# Side-chain changes in a nanobody against a SpoIIAA-like protein

The nanobody covered two helical segments and an adjoining loop of a SpoIIAA-like protein from Sphingomonadaceae, a surface that mixed hydrophobic and polar side chains. All structures and binding outcomes were computed from modelled interfaces, and none was measured.

Target sequence: MYTARFHHDHQLLDIAWHRLFTPAEVAAYTHDITARFLAEKFRPGYRLLIDMAGCGGPQPQETLAAFRDNMRLFPKASRIAIVATGAVQRRQVTRVMTQPYLRLFDHAAAARAWLTGAAD

Starting nanobody: QVQLVESGGGLVQAGGSLRLSCAASGFTVSTAYMNWFRRAPGKEREFVAAIFPIGGSTFYTDSVQGRFTISRDHAKNTVSLQMNSLRPEDTAVYYCAALYLSPDDYYAYWGQGTRVTVSA

In silico complex, binder last:
Amino acid sequence: MYTARFHHDHQLLDIAWHRLFTPAEVAAYTHDITARFLAEKFRPGYRLLIDMAGCGGPQPQETLAAFRDNMRLFPKASRIAIVATGAVQRRQVTRVMTQPYLRLFDHAAAARAWLTGAAD
Amino acid sequence: QVQLVESGGGLVQAGGSLRLSCAASGFTVSTAYMNWFRRAPGKEREFVAAIFPIGGSTFYTDSVQGRFTISRDHAKNTVSLQMNSLRPEDTAVYYCAALYLSPDDYYAYWGQGTRVTVSA
């Protein structure tokens, strides 16, 4: 469903989604990421990558609502990079995620370079 | 000022029960992602149980599933861990942890821990 890695050298949370989620899977995902965030002693101001290219399409509206509800308490990143390749998927992200520190990318390599580079 | 204070630890024989409590101040437990973690002698801290703020869903590590129950009490502003059918391998310091959203930022807080010893 997803993979996640916690890299301490840049406080980088590196997440890849491999398919679409159901609302129940969003709850399990949120629990896992939150518990690991606490265990790894990550702090607000970390760098976040979410690679959505493997999903095969945009998330359903019910799933987006579940993400908003479940992730409301999750600590703020200082930069968010989203990897999304489909036009519909990219439009969904820009409509739903309005953080000024969020950027869209076509490839994970460009996203990681931006997340680990000098602050703007 | 956010504080988490654990209580209820002690010495118990295998097969026995204990109830841990986590008293929260400075926030309402129902608005936070509340967790129990434990650290056994010579081991790293591990996830035990969590209760989700929205909907109150609960999650458990496999080794405690069916034996431990996390719950919260709004009137007392506490989170509890009911531990049944205790085993020597449950011996650890148990920590309460919270991921709490405030108007200004996200916070992660840890209690100081309460010791549980399960004798054979």

Residues were numbered sequentially along each chain, without an antibody numbering scheme. At the start, all three binding loops (CDR1 to CDR3) touched the target, as did the nanobody's framework residues Phe37, Phe47 and Trp110.

1. A32F, F52Y and L101I were predicted to weaken binding relative to the starting design. Binder Phe52 in CDR2 had rested against target Thr30, His31 and Asn70, and binder Leu101 in CDR3 against target Leu73, while Ala32 had no steady partner. The variant could not be placed reliably, so its contacts offered no explanation.

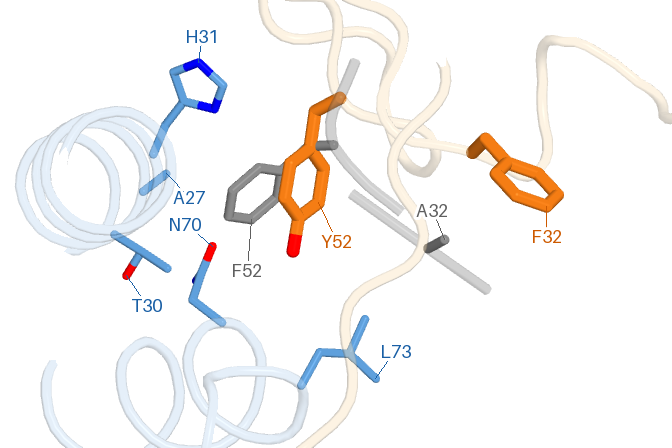
F52Y and A32F near target Thr30, His31, Asn70 and Leu73, with old side chains gray, new ones orange and target residues blue. Each close-up shows one of several predicted models, with close polar atoms joined by dashes; the text goes by what most predictions agree on, which may be fewer bonds.

2. The design with Y33F and F59Y was compared with the start, and its predicted binding was worse. Binder Tyr33 in CDR1 had hydrogen-bonded to target His31, and binder Phe59 had lain against target Ala28 and His31. No dependable complex emerged. Losing the Tyr33 hydroxyl was a plausible cost, although the hydroxyl added at position 59 may also have mattered.

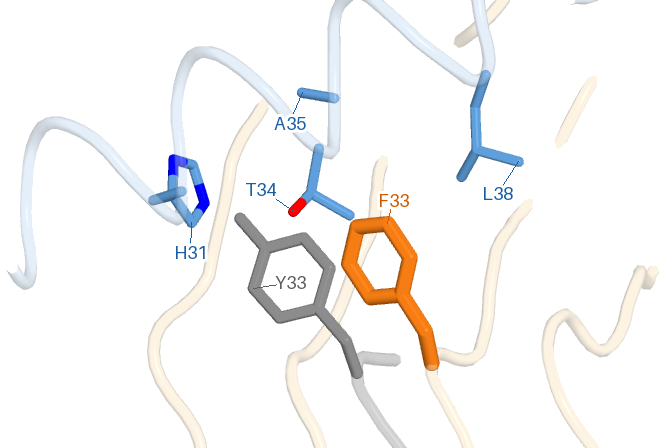
Y33F beside target His31, Thr34, Ala35 and Leu38.

3. With A98W and L101E, the nanobody was expected to bind less tightly than the start. Binder Ala98 had grazed target Leu38, and binder Leu101 had met target Leu73. The new arrangement was uncertain, but a bulky indole may have crowded the interface, or a charged glutamate may have replaced leucine poorly.

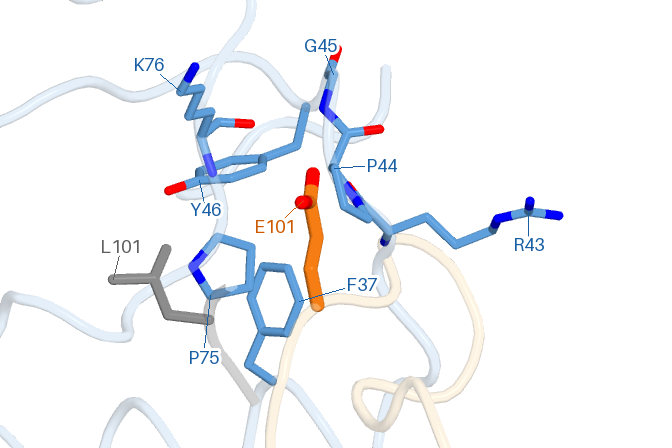
L101E laid onto the earlier design's pose, near target Arg43, Pro44, Pro75 and Lys76.

4. The computed effect of Y33F with L101I was to reduce binding. Phenylalanine lacked the hydroxyl that Tyr33 had offered target His31, and isoleucine reshaped the side chain that had met target Leu73. The variant had no trustworthy placement, and neither change was tested alone.

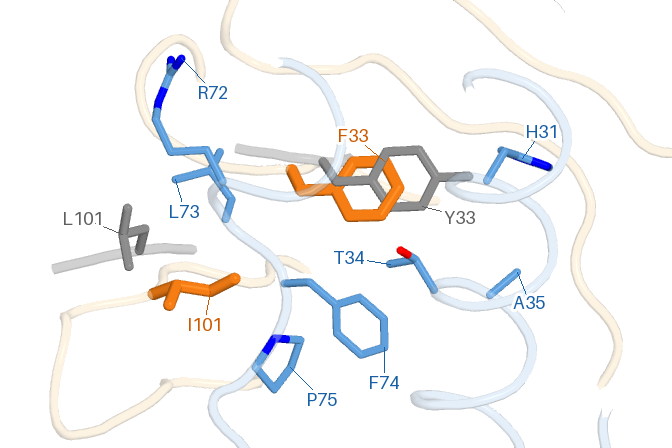
Y33F and L101I with target His31, Thr34, Leu73 and Pro75.

5. F52N, S102G and D105N were predicted to strengthen binding greatly, and all three were carried forward. Binder Asn52 still touched target His31 and now hydrogen-bonded to target Asn70, while Gly102 and Asn105 made no steady contact. Binder Tyr33 gave up a hydrogen bond to target His31 and gained bonds to the backbone of target Asn70 and Leu73. Binder Arg45 also no longer sat near the like charge of target Lys41. A smaller residue at 52 may have let Tyr33 settle differently, but the changes shared the credit.

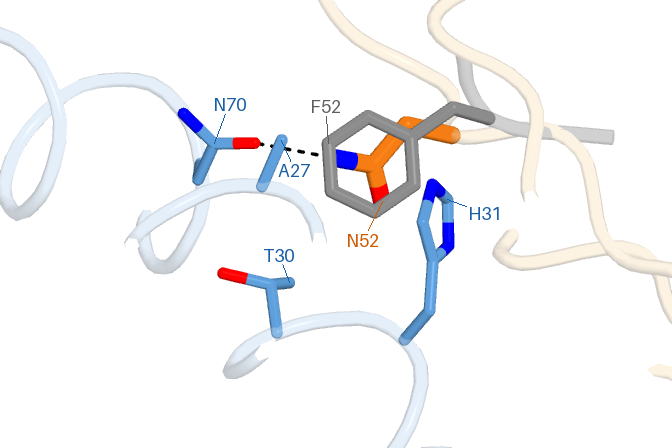
F52N among target Ala27, Thr30, His31 and Asn70.

6. Set against the best design so far, Y33L, L99G and Y106F gave far worse predicted binding. Binder Leu99 had filled a largely hydrophobic patch of target Thr34, Phe37, Leu38, Phe74 and Pro75. Binder Tyr33 had bonded to the target backbone at Asn70, Leu73 and Phe74, and Tyr106 to that at Phe42. No reliable complex was obtained, possibly because both hydroxyls and the leucine side chain disappeared together.

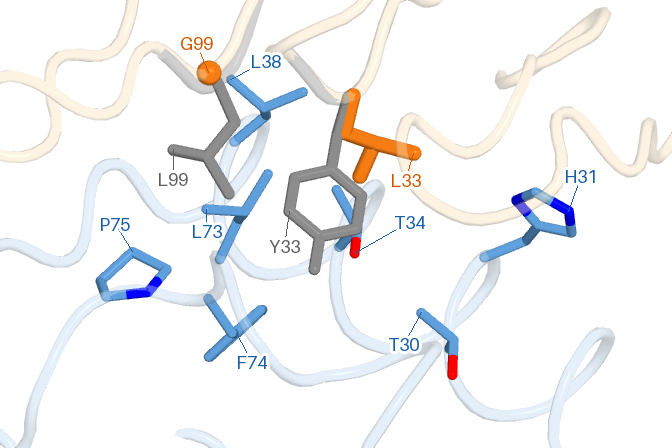
Y33L and L99G laid onto the earlier design's pose, with target Thr34, Leu38, Leu73 and Phe74.

7. The design with N52L and D104S was expected to bind more tightly than the best design so far, and it took that place. Binder Leu52 traded the hydrogen bond to target Asn70 for packing against target Ala27, Thr30 and His31, suggesting that a medium-sized aliphatic group suited this helix face. Binder position 104 had no steady contact before or after. Binder Phe37 and Phe59 picked up target Ala39 and Ala27, respectively, although binder Arg45 again approached target Lys41.

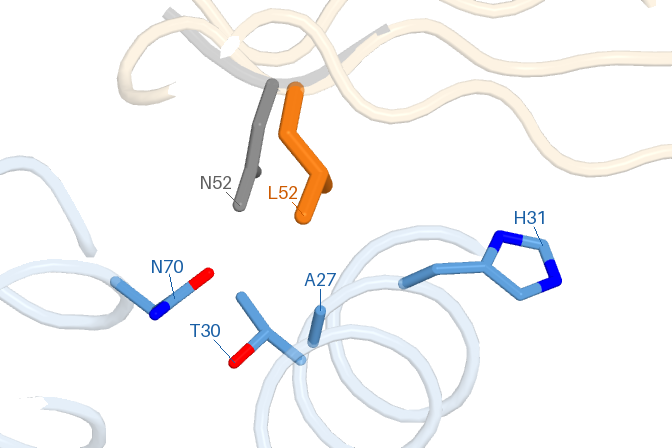
N52L beside target Ala27, Thr30, His31 and Asn70.

8. In the model, L52F, L101I and A108G together reduced binding. Binder Phe52 kept the leucine's partners and added target Asn70, Ile101 reached target Pro75, and Gly108 still only brushed target Leu38. However, binder Tyr33 lost target Thr30, and binder Phe59 lost target Ala28. The larger ring may have gained its contact at its neighbours' expense.

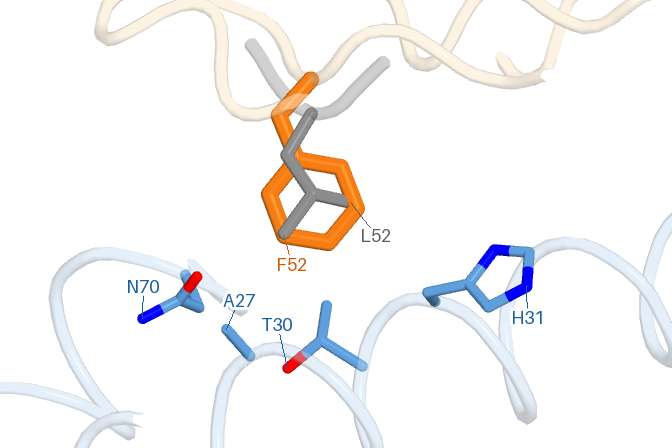
L52F with target Ala27, Thr30, His31 and Asn70.

9. F59V and A98M were predicted to weaken binding sharply. Binder Phe59 had covered target Ala27, Ala28 and His31, a stretch that valine was probably too short to span. Methionine also added bulk where binder Ala98 had skimmed target Leu38. Without a credible placement of the variant, both explanations remained inferences.

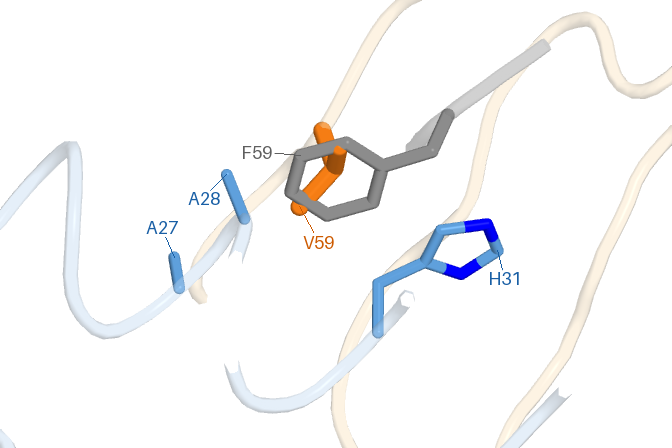
F59V facing target Ala27, Ala28 and His31.

10. The design with L99M and A108V was judged far worse in predicted binding than the best design so far. Binder Met99 touched the same target residues as leucine had, and binder Val108 made fuller contact with target Leu38 than alanine had. The contacts did not explain the loss.

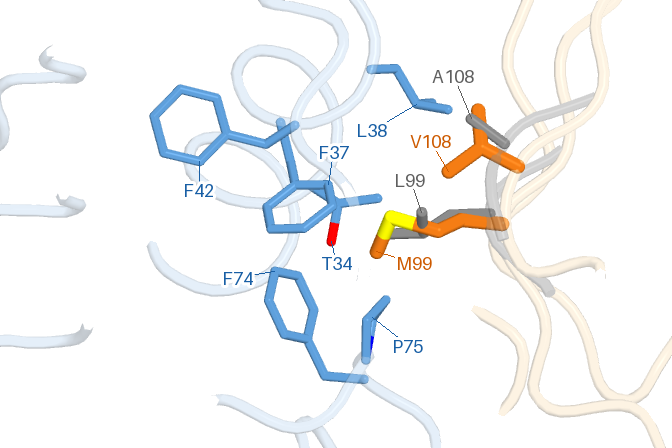
L99M and A108V near target Phe37, Leu38, Phe74 and Pro75.

11. With S57G and A108Y, the nanobody was expected to bind far less tightly than the best design so far. Binder Ser57 and Ala108 had made only glancing contact with target Ala27 and Leu38, respectively. The new geometry was unresolved; tyrosine may have been too large, or glycine may have loosened CDR2.

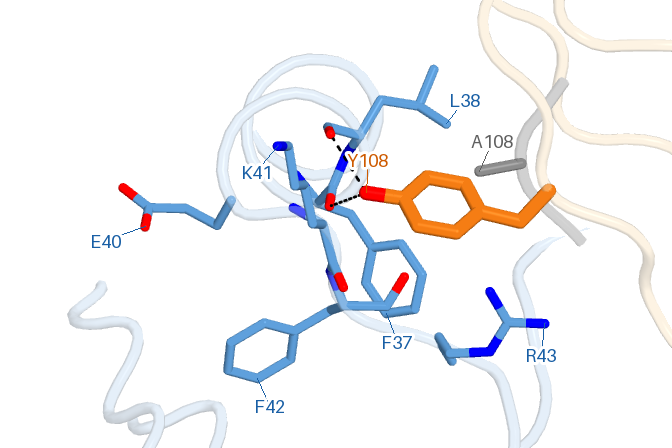
A108Y near target Phe37, Leu38, Lys41 and Phe42.

12. The modelled effect of Y33V with L52G was to reduce binding severely. Valine could not reproduce the hydrogen bonds from binder Tyr33 to the target backbone, and glycine left no side chain to cover target Ala27, Thr30 and His31. Either loss could have mattered, and no convincing complex was found.

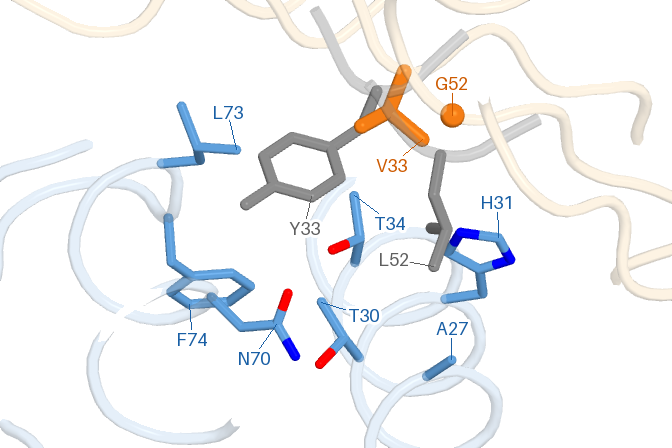
Y33V and L52G with target Thr30, His31, Asn70, Leu73 and Phe74.

13. F59Y, L99T and Y107I were predicted to weaken binding greatly. Binder Phe59 had faced target Ala27, Ala28 and His31, Leu99 had occupied the target's hydrophobic patch, and Tyr107 had lain against target Pro44 and Pro75. The variant could not be positioned with confidence. Hydroxyls at two largely nonpolar sites, or the loss of a ring beside the prolines, may have been responsible.

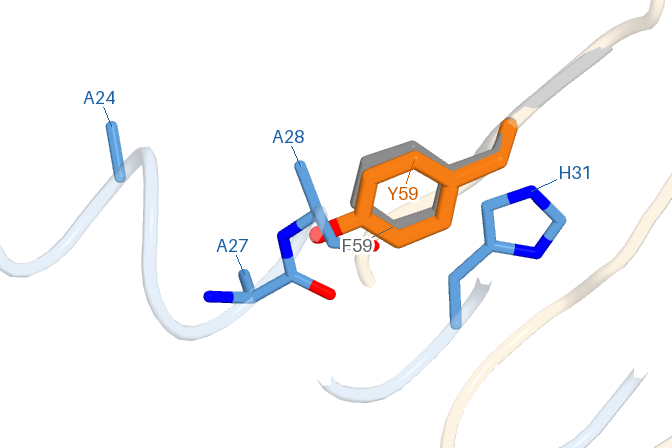
F59Y laid onto the earlier design's pose, beside target Ala24, Ala27, Ala28 and His31.

14. Compared with the best design so far, L52F, N105D and A108G gave worse computed binding. Binder Phe52 again added target Asn70 while binder Tyr33 lost target Thr30, and this time binder Phe47 lost target Ala35. The binder's Asp105 and Gly108 stayed at the fringe of the interface. The resemblance to design 8 suggested a cost from the ring, but both designs also carried A108G.

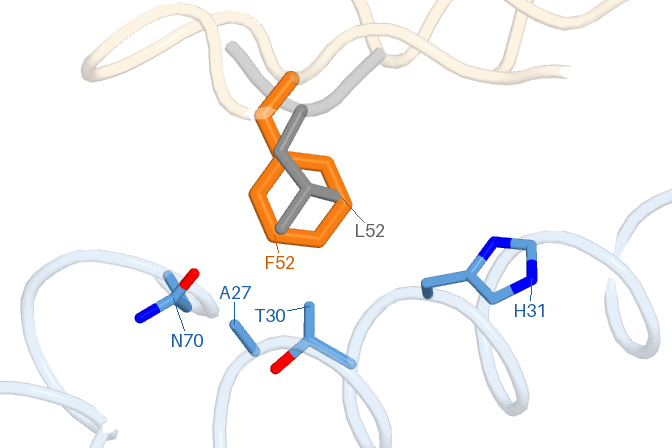
L52F among target Ala27, Thr30, His31 and Asn70.

15. The design with T31I, I54T and Y107F was expected to bind about as well as the best design so far, and was not carried forward. Binder Phe107 kept target Pro44 and Pro75, suggesting that this contact needed no hydroxyl. Binder Thr54 lost target Arg72 but stayed against target Asp69 and bonded to its backbone. Target Leu73 gained closer contact with binder Leu101 and remained barely within reach of binder position 31.

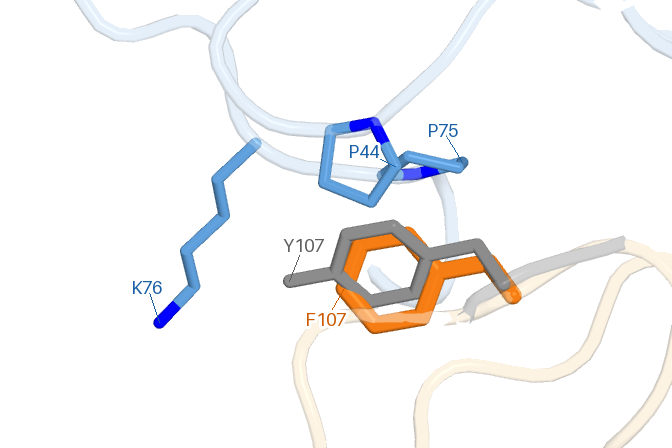
Y107F beside target Pro44, Pro75 and Lys76.

16. A98Q and L101F together reduced predicted binding by a large margin. Binder Ala98 and Leu101 had only lightly touched target Leu38 and Leu73, respectively, and the variant found no well-defined position. Light contact may not have meant room for larger side chains.

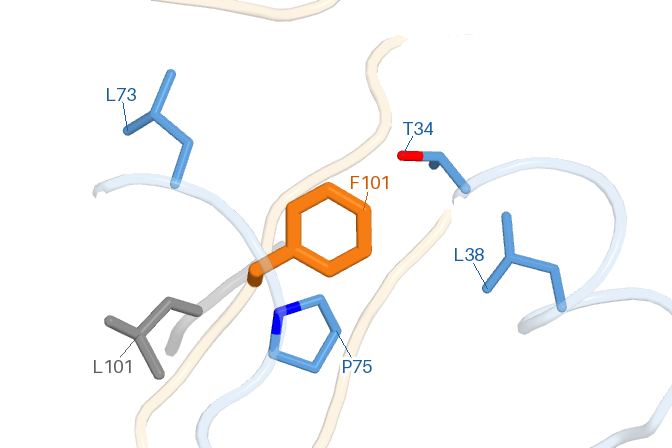
L101F near target Thr34, Leu38, Leu73 and Pro75.

Design 7 was the best overall, differing from the start by F52L, S102G, D104S and D105N. Its predicted binding was far better than the start's, and its interface was modelled with moderate confidence.

Final nanobody: QVQLVESGGGLVQAGGSLRLSCAASGFTVSTAYMNWFRRAPGKEREFVAAILPIGGSTFYTDSVQGRFTISRDHAKNTVSLQMNSLRPEDTAVYYCAALYLGPSNYYAYWGQGTRVTVSA

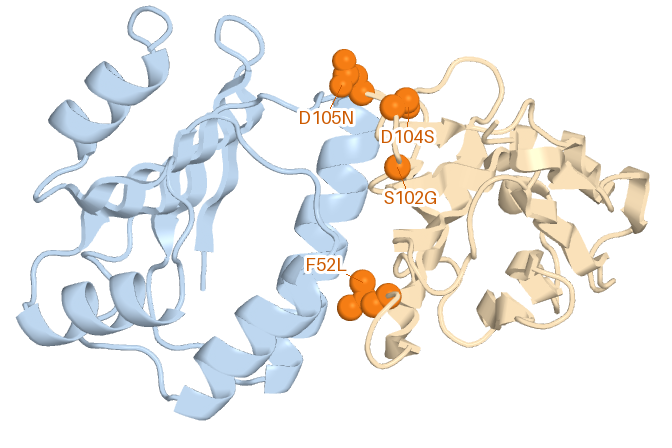
The whole final complex, with the target pale blue, the binder pale orange and side chains that differ from the start as orange spheres.

The predictions favored a binder with tyrosine at 33, hydrogen-bonded to the target backbone at Asn70, Leu73 and Phe74, and leucine at 99, set in the patch around target Leu38 and Pro75. Along the target helix bearing Ala27 and His31, they favored phenylalanine at binder position 59 and a medium-sized residue at 52, with leucine in the best design. An aromatic ring at binder position 107 suited target Pro44 and Pro75. The binder's Phe37, Phe47 and Trp110 supplied further packing but were never varied.

Designs fared worse in the predictions when they removed the binder's Tyr33 hydroxyl, replaced Phe59, Leu99, Leu101 or Ala108, enlarged Ala98, or put glycine or an aromatic ring at 52. Because every design combined changes, these preferences for single positions remained inferences.